Client: What are we starting with, and how does it sit?

Consultant: A 67-residue minibinder against TATA-box-binding protein. Every structure and binding effect here is predicted by computer rather than measured in a laboratory.

Target: MVDPKESIDIENVVASTGIGQELDLESVAMDLEGADYDPEQFPGLVYRTQDPKSAALIFRSGKIVCTGAKSTDDVHQSLRIVFDKLRDLNIQVDDDPEIVVQNIVSSADLGSSLNLNAIAIGLGLENIEYEPEQFPGLVYRLDEPDVVALLFGSGKLVVTGGKRKEDAEEAVDTIVERLSDLGLLD

Starting design: NPMTIEETKEELRRIKDYIIKNGEKVKNDPELFDKILYYLIYLNMEYGENPEVKDLVQVALAVLYSL

Structure prediction before any mutation:
């Protein structure tokens, strides 16, 4: 059996930062090529980077949230590009603004089919949501790491809420250990 | 217009239900996928200090990325 930790892929990284000043998003949208701003549909201005590929969500408060990156290094690089673009518009941006990773979405594969009904009983109903008539996935809430895992009968899972790249690995380890202890994994 | 915490929780549940019911459409339309993603990020940014909002965002994201 392939080690499930080796199946972990980062699907998305979300990071936030702030430039400490309010922005006139209409003016930024006029001057920043490729920016999209339609406040009737979304409160922030959307500026996409290509290398690395990402989207920066820029808000009137000066808060910026970058998403769409597939690594923490990429999200940092994307935000540096955005800071340079804002500086080109004569907007003050400090040399090294604080960037906080807010969420890492990861996928993994346990490598075998899962009996979700047995898992729900074994893990305890307080930590799970499973209503197969409405949705085939089982929601499992972990405390350490503080993440949400969505498990499917195929053995595939999605982990959300990670803040460190190690969180998905630790979540997968915990899930494998608990399912193995219950006799629900090969 | 700011939303109450209860309105935000209701909105997040509606978003999750929409993804579930329209999974093929969302999976196959990158623009729609991104709109949903960005809105979930926004709601978490504005209201995610509330632990129930944070949880609902994480569940909706898990559903979105399960497609």
């Amino acid at each position: 059996m392939v080690d499930p930790k080796e199946s972990i892929d980062i699907e998305n990284v979300v990071a936030s930062t702030g430039i400490g000043q309010e922005l006139d998003l209409e003016s930024v949208a006029m001057d920043l090529e490729g920016a999209d701003y339609d406040p009737e549909q979304f409160p922030g201005l959307v500026y996409r980077t290509q290398d690395p590929k990402s989207a920066a969500l820029i808000f009137r408060s000066g808060k910026i949230v970058c998403t769409g990156a597939k690594s923490t290094d990429d999200v940092h690089q994307s935000l540096r590009i955005v800071f340079d673009k804002l500086r080109d518009l004569n907007i003050q941006v400090d040399d090294d603004p604080e960037i906080v990773v807010q969420n890492i979405v990861s996928s993994a594969d346990l490598g075998s089919s899962l009996n979700l009904n047995a898992i729900a009983i074994g893990l305890g109903l307080e930590n799970i949501e499973y209503e197969p008539e409405q949705f085939p996935g089982l929601v499992y809430r972990l405390d350490e790491p503080d993440v949400v895992a969505l498990l499917f009968g195929s053995g595939k899972l999605v982990v959300t809420g990670g803040k460190r790249k190690e969180d998905a690995e630790e979540a997968v380890d915990t899930i494998v250990e608990r399912l193995s202890d219950l006799g629900l994994l090969d | 217009n700011p939303m109450t915490i209860e309105e935000t929780k209701e909105e997040l549940r509606r978003i999750k239900d929409y993804i579930i019911k329209n999974g093929e459409k969302v999976k196959n339309d990158p623009e729609l996928f991104d709109k949903i993603l960005y809105y979930l990020i926004y709601l978490n940014m504005e209201y995610g200090e509330n632990p129930e909002v944070k949880d609902l965002v994480q569940v909706a994201l898990a559903v979105l990325y399960s497609l």

Two binder helices lie across the target's strands. On helix 2, Y38, I41, Y42 and M45 cover a largely hydrophobic surface, while D34 pairs with the target's R48. Helix 3 runs from the target's R141 past T160 and L150 to N12 and F152. Helix 1 contributes I20, against the target's F135.

Client: How does the mutant with D34N, I41M and M45T fare?

Consultant: It ranks far lower than the start. Neutral N34 loses the salt bridge to the target's R48. M41 keeps isoleucine's partners, while the shorter T45 trades the target's F59 for V65. The binder's Q58 also loses hydrogen bonds, so the blame cannot be assigned to one change.

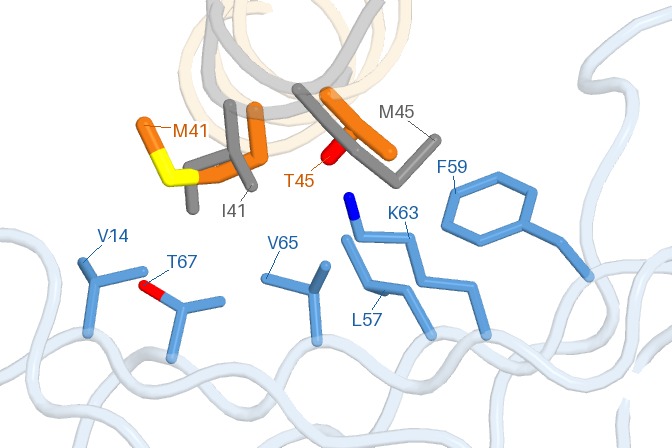
I41M and M45T near target V14, L57, F59 and K63, with old side chains gray, new ones orange and target residues blue. These views use one predicted model apiece and draw its polar contacts as dashes; the text counts only contacts that most of the models share.

Client: What about M45E?

Consultant: Predicted affinity rises, making this the running best. Methionine rested against the target's F59 and K63. Glutamate gives up F59 but forms a salt bridge with K63 and touches V65. An opposite charge probably suits that lysine better than a greasy side chain does.

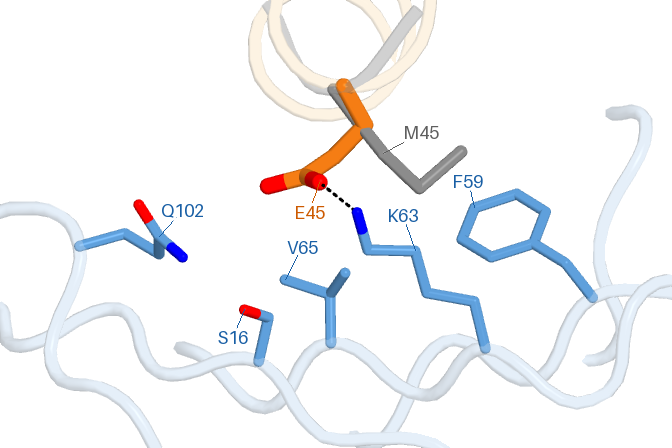
M45E beside target F59, K63 and V65.

Client: And A62V on that background?

Consultant: It is a far poorer predicted binder. Alanine touched the target's L150, and valine additionally reaches V148, V158, V159 and T160. However, the binder's Q58 loses its backbone hydrogen bond to T160. The likely explanation is crowding: a branched side chain in a tight space disturbs how the helix sits.

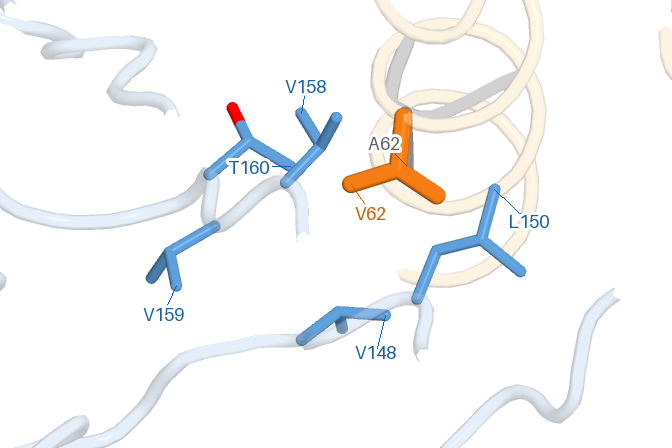
A62V among target V148, L150, V158 and T160.

Client: What happens with D55E, L61M and Y65D?

Consultant: Predicted affinity falls steeply. E55 still pairs with the target's R141, and M61, like leucine, only brushes the surface. D65 loses tyrosine's hydrogen bond to the target's N12 and sets a negative charge beside E11. That repulsion is a plausible cause, though untested alone.

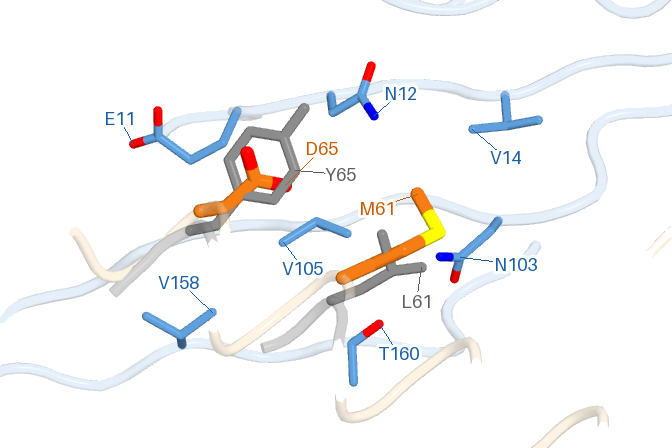
Y65D and L61M near target E11, N12, N103 and V105.

Client: How about Y38Q, E45D and Y65F?

Consultant: Together they are predicted to be very damaging. Y38 covered the target's F42, V46, A55, L57 and T67 and hydrogen-bonded to R48; glutamine retains only L57. D45 keeps the salt bridge to the target's K63, while F65 cannot hydrogen-bond to N12. Uncovering that hydrophobic patch may be the main cost.

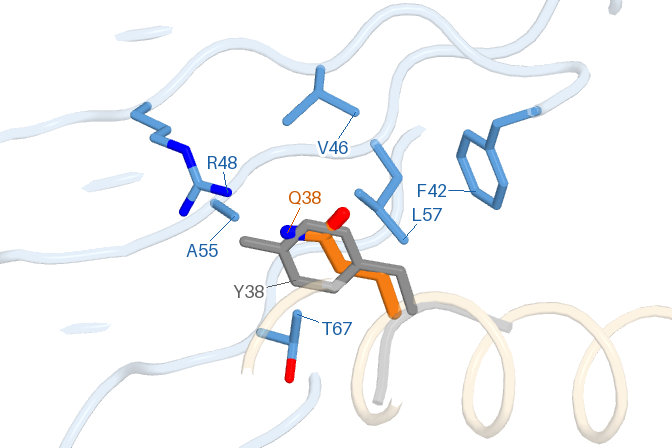
Y38Q with target F42, V46, A55, L57 and T67.

Client: Where do D34E, E45R and Y65W land?

Consultant: This mutant ranks far below the running best. E34 preserves the pairing with the target's R48. R45 hydrogen-bonds to the target's S61 but replaces the K63 salt bridge with neighbouring positive charges, which probably hurts. W65 loses the hydrogen bond to the target's N12.

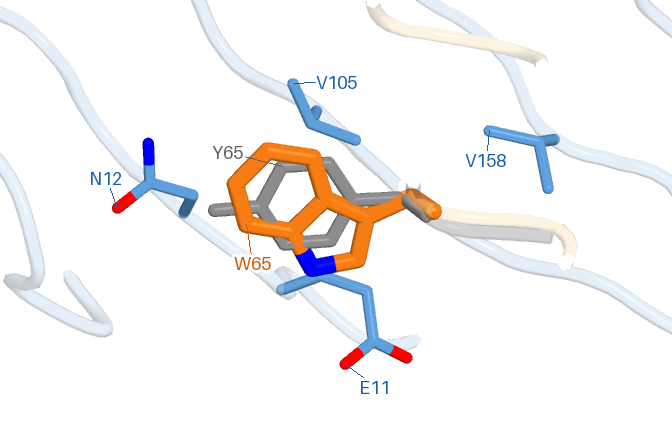
Y65W near target E11, N12 and V105.

Client: And Y65W by itself?

Consultant: Predicted affinity falls, though less steeply. Tryptophan still lies against the target's E11, N12 and V105, but without tyrosine's hydrogen bond to N12. Aromatic bulk apparently does only part of the job. The comparison also suggests that D34E, E45R or both added to the previous loss.

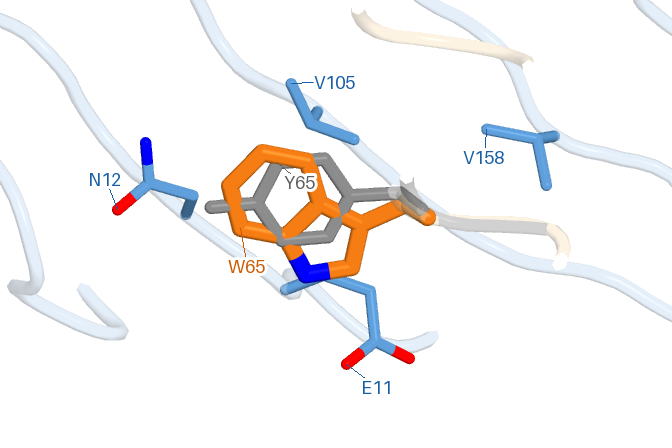
Y65W alone, with target E11, N12 and V105.

Client: What does Y65A do?

Consultant: It is predicted to be severely damaging. Alanine merely grazes the target's V105 and V158, giving up both the ring's coverage and its hydrogen bond. The binder's Q58 and V59 lose contacts too, suggesting that tyrosine helps seat all of helix 3.

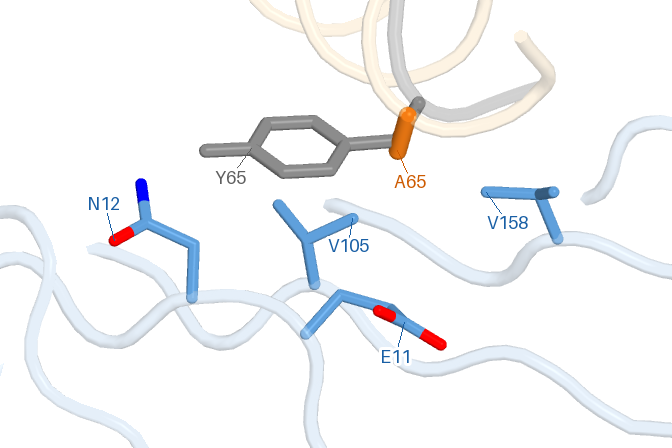
Y65A facing target E11, N12, V105 and V158.

Client: What about I20L, Y38I and S66L?

Consultant: The mutant ranks much lower, and it has no reliable predicted placement on the target. The original residues touched the target's F135, the patch around L57, and F152, respectively. Without a trustworthy structure, contacts cannot explain the loss.

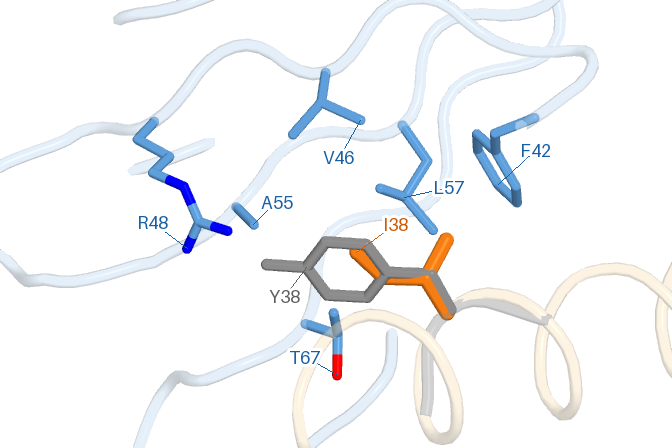
Y38I overlaid on the earlier design's pose, near target F42, V46 and L57.

Client: How do K16E, K54Y and Y65F compare?

Consultant: They make a much poorer predicted binder. E16 loses lysine's faint contact with the target's E129. Y54 replaces a like-charge encounter with the target's K163 by a hydrogen bond, which looks helpful in itself. F65 keeps the ring contacts but lacks the hydroxyl for the target's N12, a possible contributor.

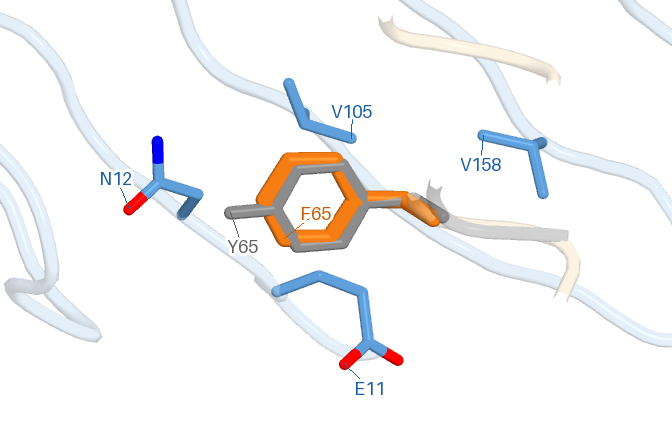
Y65F beside target E11, N12 and V105.

Client: And Y38F, Q58N and V63H?

Consultant: This mutant ranks higher and becomes the running best, retaining E45. F38 covers the same patch as tyrosine, without the hydrogen bond to the target's R48. The shorter N58 keeps hydrogen bonds to the target's N103 and, through backbone, T160, but lets go of G161. H63 adds the target's L150 to valine's F135 contact, and the binder's L61 settles against T160. A snugger helix 3 could explain the gain, but no change can be credited individually.

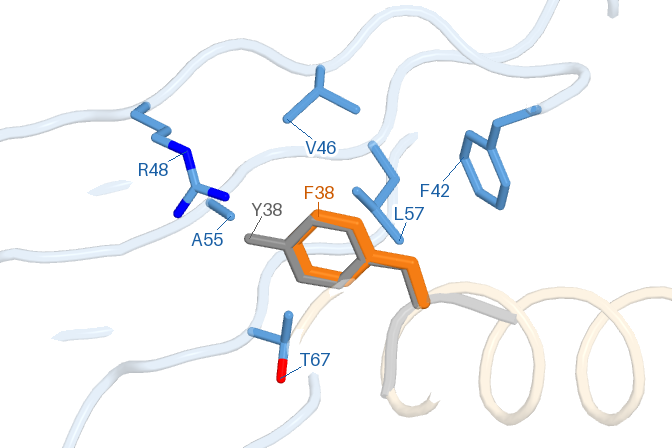
Y38F with target F42, V46, R48, L57 and T67.

Client: From there, what does D34Q do?

Consultant: Predicted affinity falls sharply. Aspartate's salt bridge with the target's R48 becomes a neutral hydrogen bond. Since this is the only change, the negative charge probably matters beyond simply reaching the arginine.

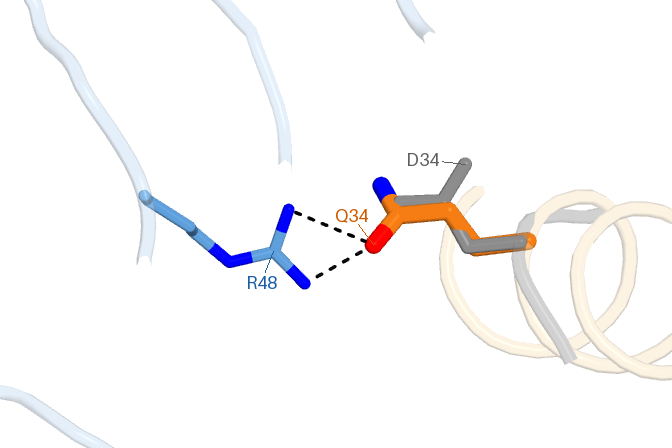
D34Q opposite target R48.

Client: What of I41V, Y65G and S66L?

Consultant: That combination is predicted to be highly damaging. The smaller V41 no longer reaches the target's T67, and G65 abandons E11 and N12. L66 adds the target's F135 to serine's F152 contact. Given the Y65A result, removing tyrosine could account for much of this.

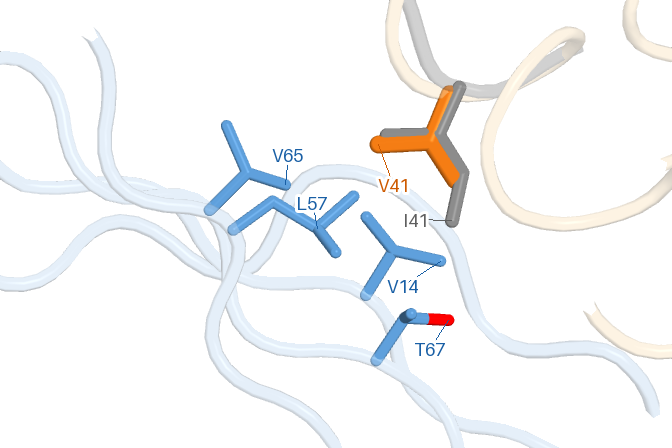
I41V among target V14, L57, V65 and T67.

Client: How do I20Y, V59F and S66K fare?

Consultant: They rank far lower. Every side chain grows: Y20 adds the target's P136, F59 spreads from V139 to the target's E129 and V148, and K66 stays against F152. Meanwhile, the binder's L61 leaves T160. The extra bulk may prop the helices away from the surface.

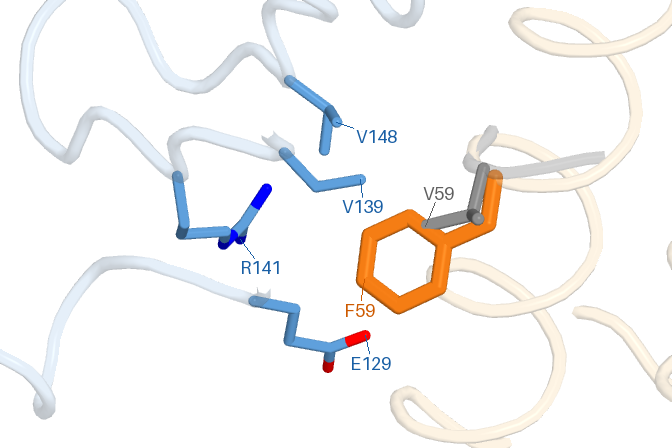
V59F near target E129, V139, R141 and V148.

Client: What about D55A?

Consultant: It is predicted to be tolerated, ranking about level, so the running best keeps D55. Alanine gives up the salt bridge and only skims the target's R141, while the binder's V59 gains contact with V148. Either that compensates, or the bridge contributes little.

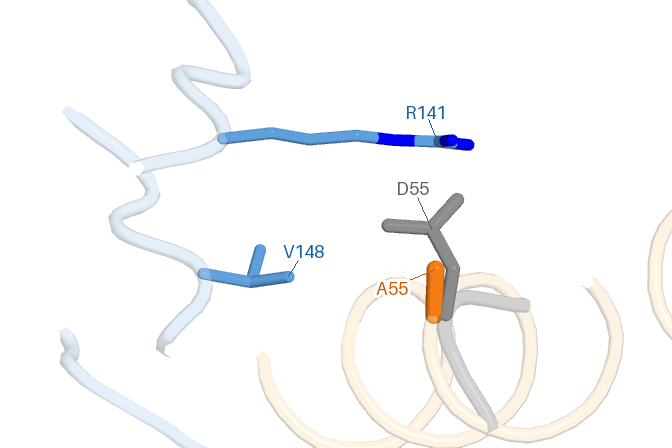
D55A beside target R141 and V148.

Client: And D55G?

Consultant: Predicted affinity is essentially unchanged, and D55 stays. Again the bridge to the target's R141 disappears and the binder's V59 meets V148. Unlike position 34, this site seems able to do without its charge.

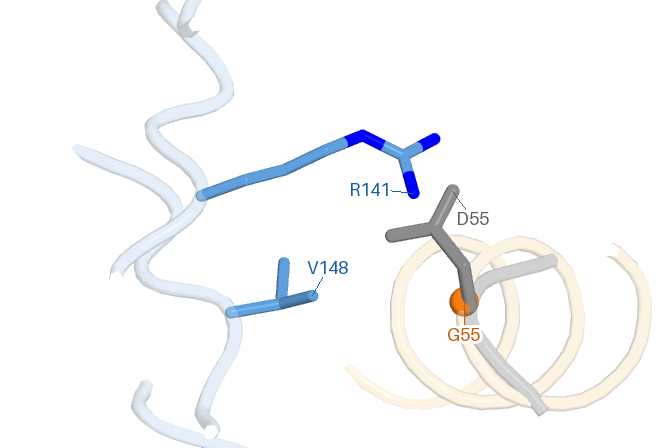
D55G beside target R141 and V148.

Client: What happens with K35P, F38Y and A62H?

Consultant: The result is a far poorer predicted binder, with no dependable pose from which to read contacts. Tyrosine at 38 was accommodated earlier, so suspicion falls on the others. Proline can disrupt helix 2, and histidine may not fit where alanine met the target's L150.

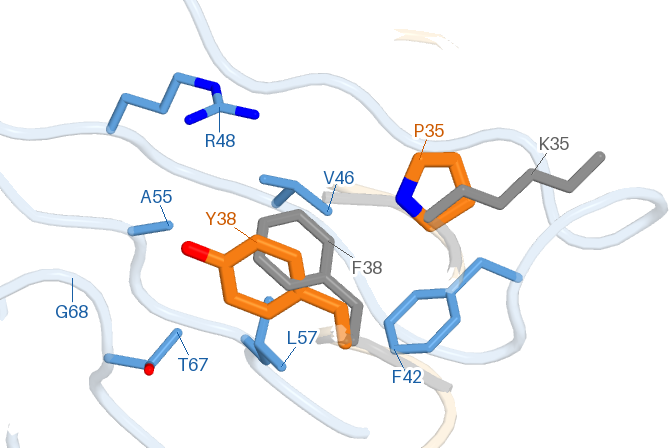
F38Y and K35P overlaid on the earlier design's pose, near target F42, R48 and L57.

Client: And S66I?

Consultant: Predicted affinity falls a long way. Serine sat against the target's F152, whereas isoleucine contacts L150 and V158 instead. Although those neighbours are hydrophobic, the site seems to prefer something small, consistent with the leucine and lysine mutants.

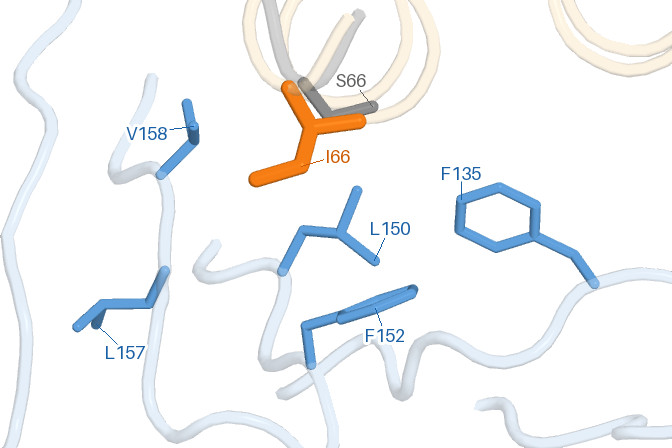
S66I among target F135, L150, F152 and V158.

Client: Which design comes out best overall?

Consultant: The one carrying Y38F, M45E, Q58N and V63H. It ranks far higher than the start, and its interface is predicted with confidence.

Final design: NPMTIEETKEELRRIKDYIIKNGEKVKNDPELFDKILFYLIYLNEEYGENPEVKDLVNVALAHLYSL

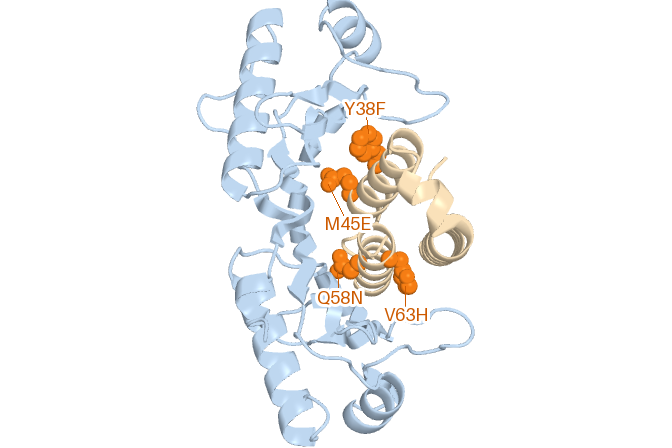
The whole final complex, with the target pale blue, the binder pale orange and side chains that differ from the start as orange spheres.

Client: So what does this target want from a binder?

Consultant: On helix 2, the predictions favor negative charges at 34 and 45, facing the target's R48 and K63. Between them, the best design covers the hydrophobic strands with an aromatic ring at 38, isoleucine at 41 and tyrosine at 42, although that tyrosine is never varied.

On helix 3, they favor tyrosine at 65, offering both a ring and a hydrogen bond to the target's N12, with small residues at 62 and 66. N58 and H63 are supported only as a package with F38, while position 55 tolerates losing its side chain.

The predictions argue against neutralizing 34, replacing Y65 or enlarging 62 and 66, even when a bigger side chain touches more of the target.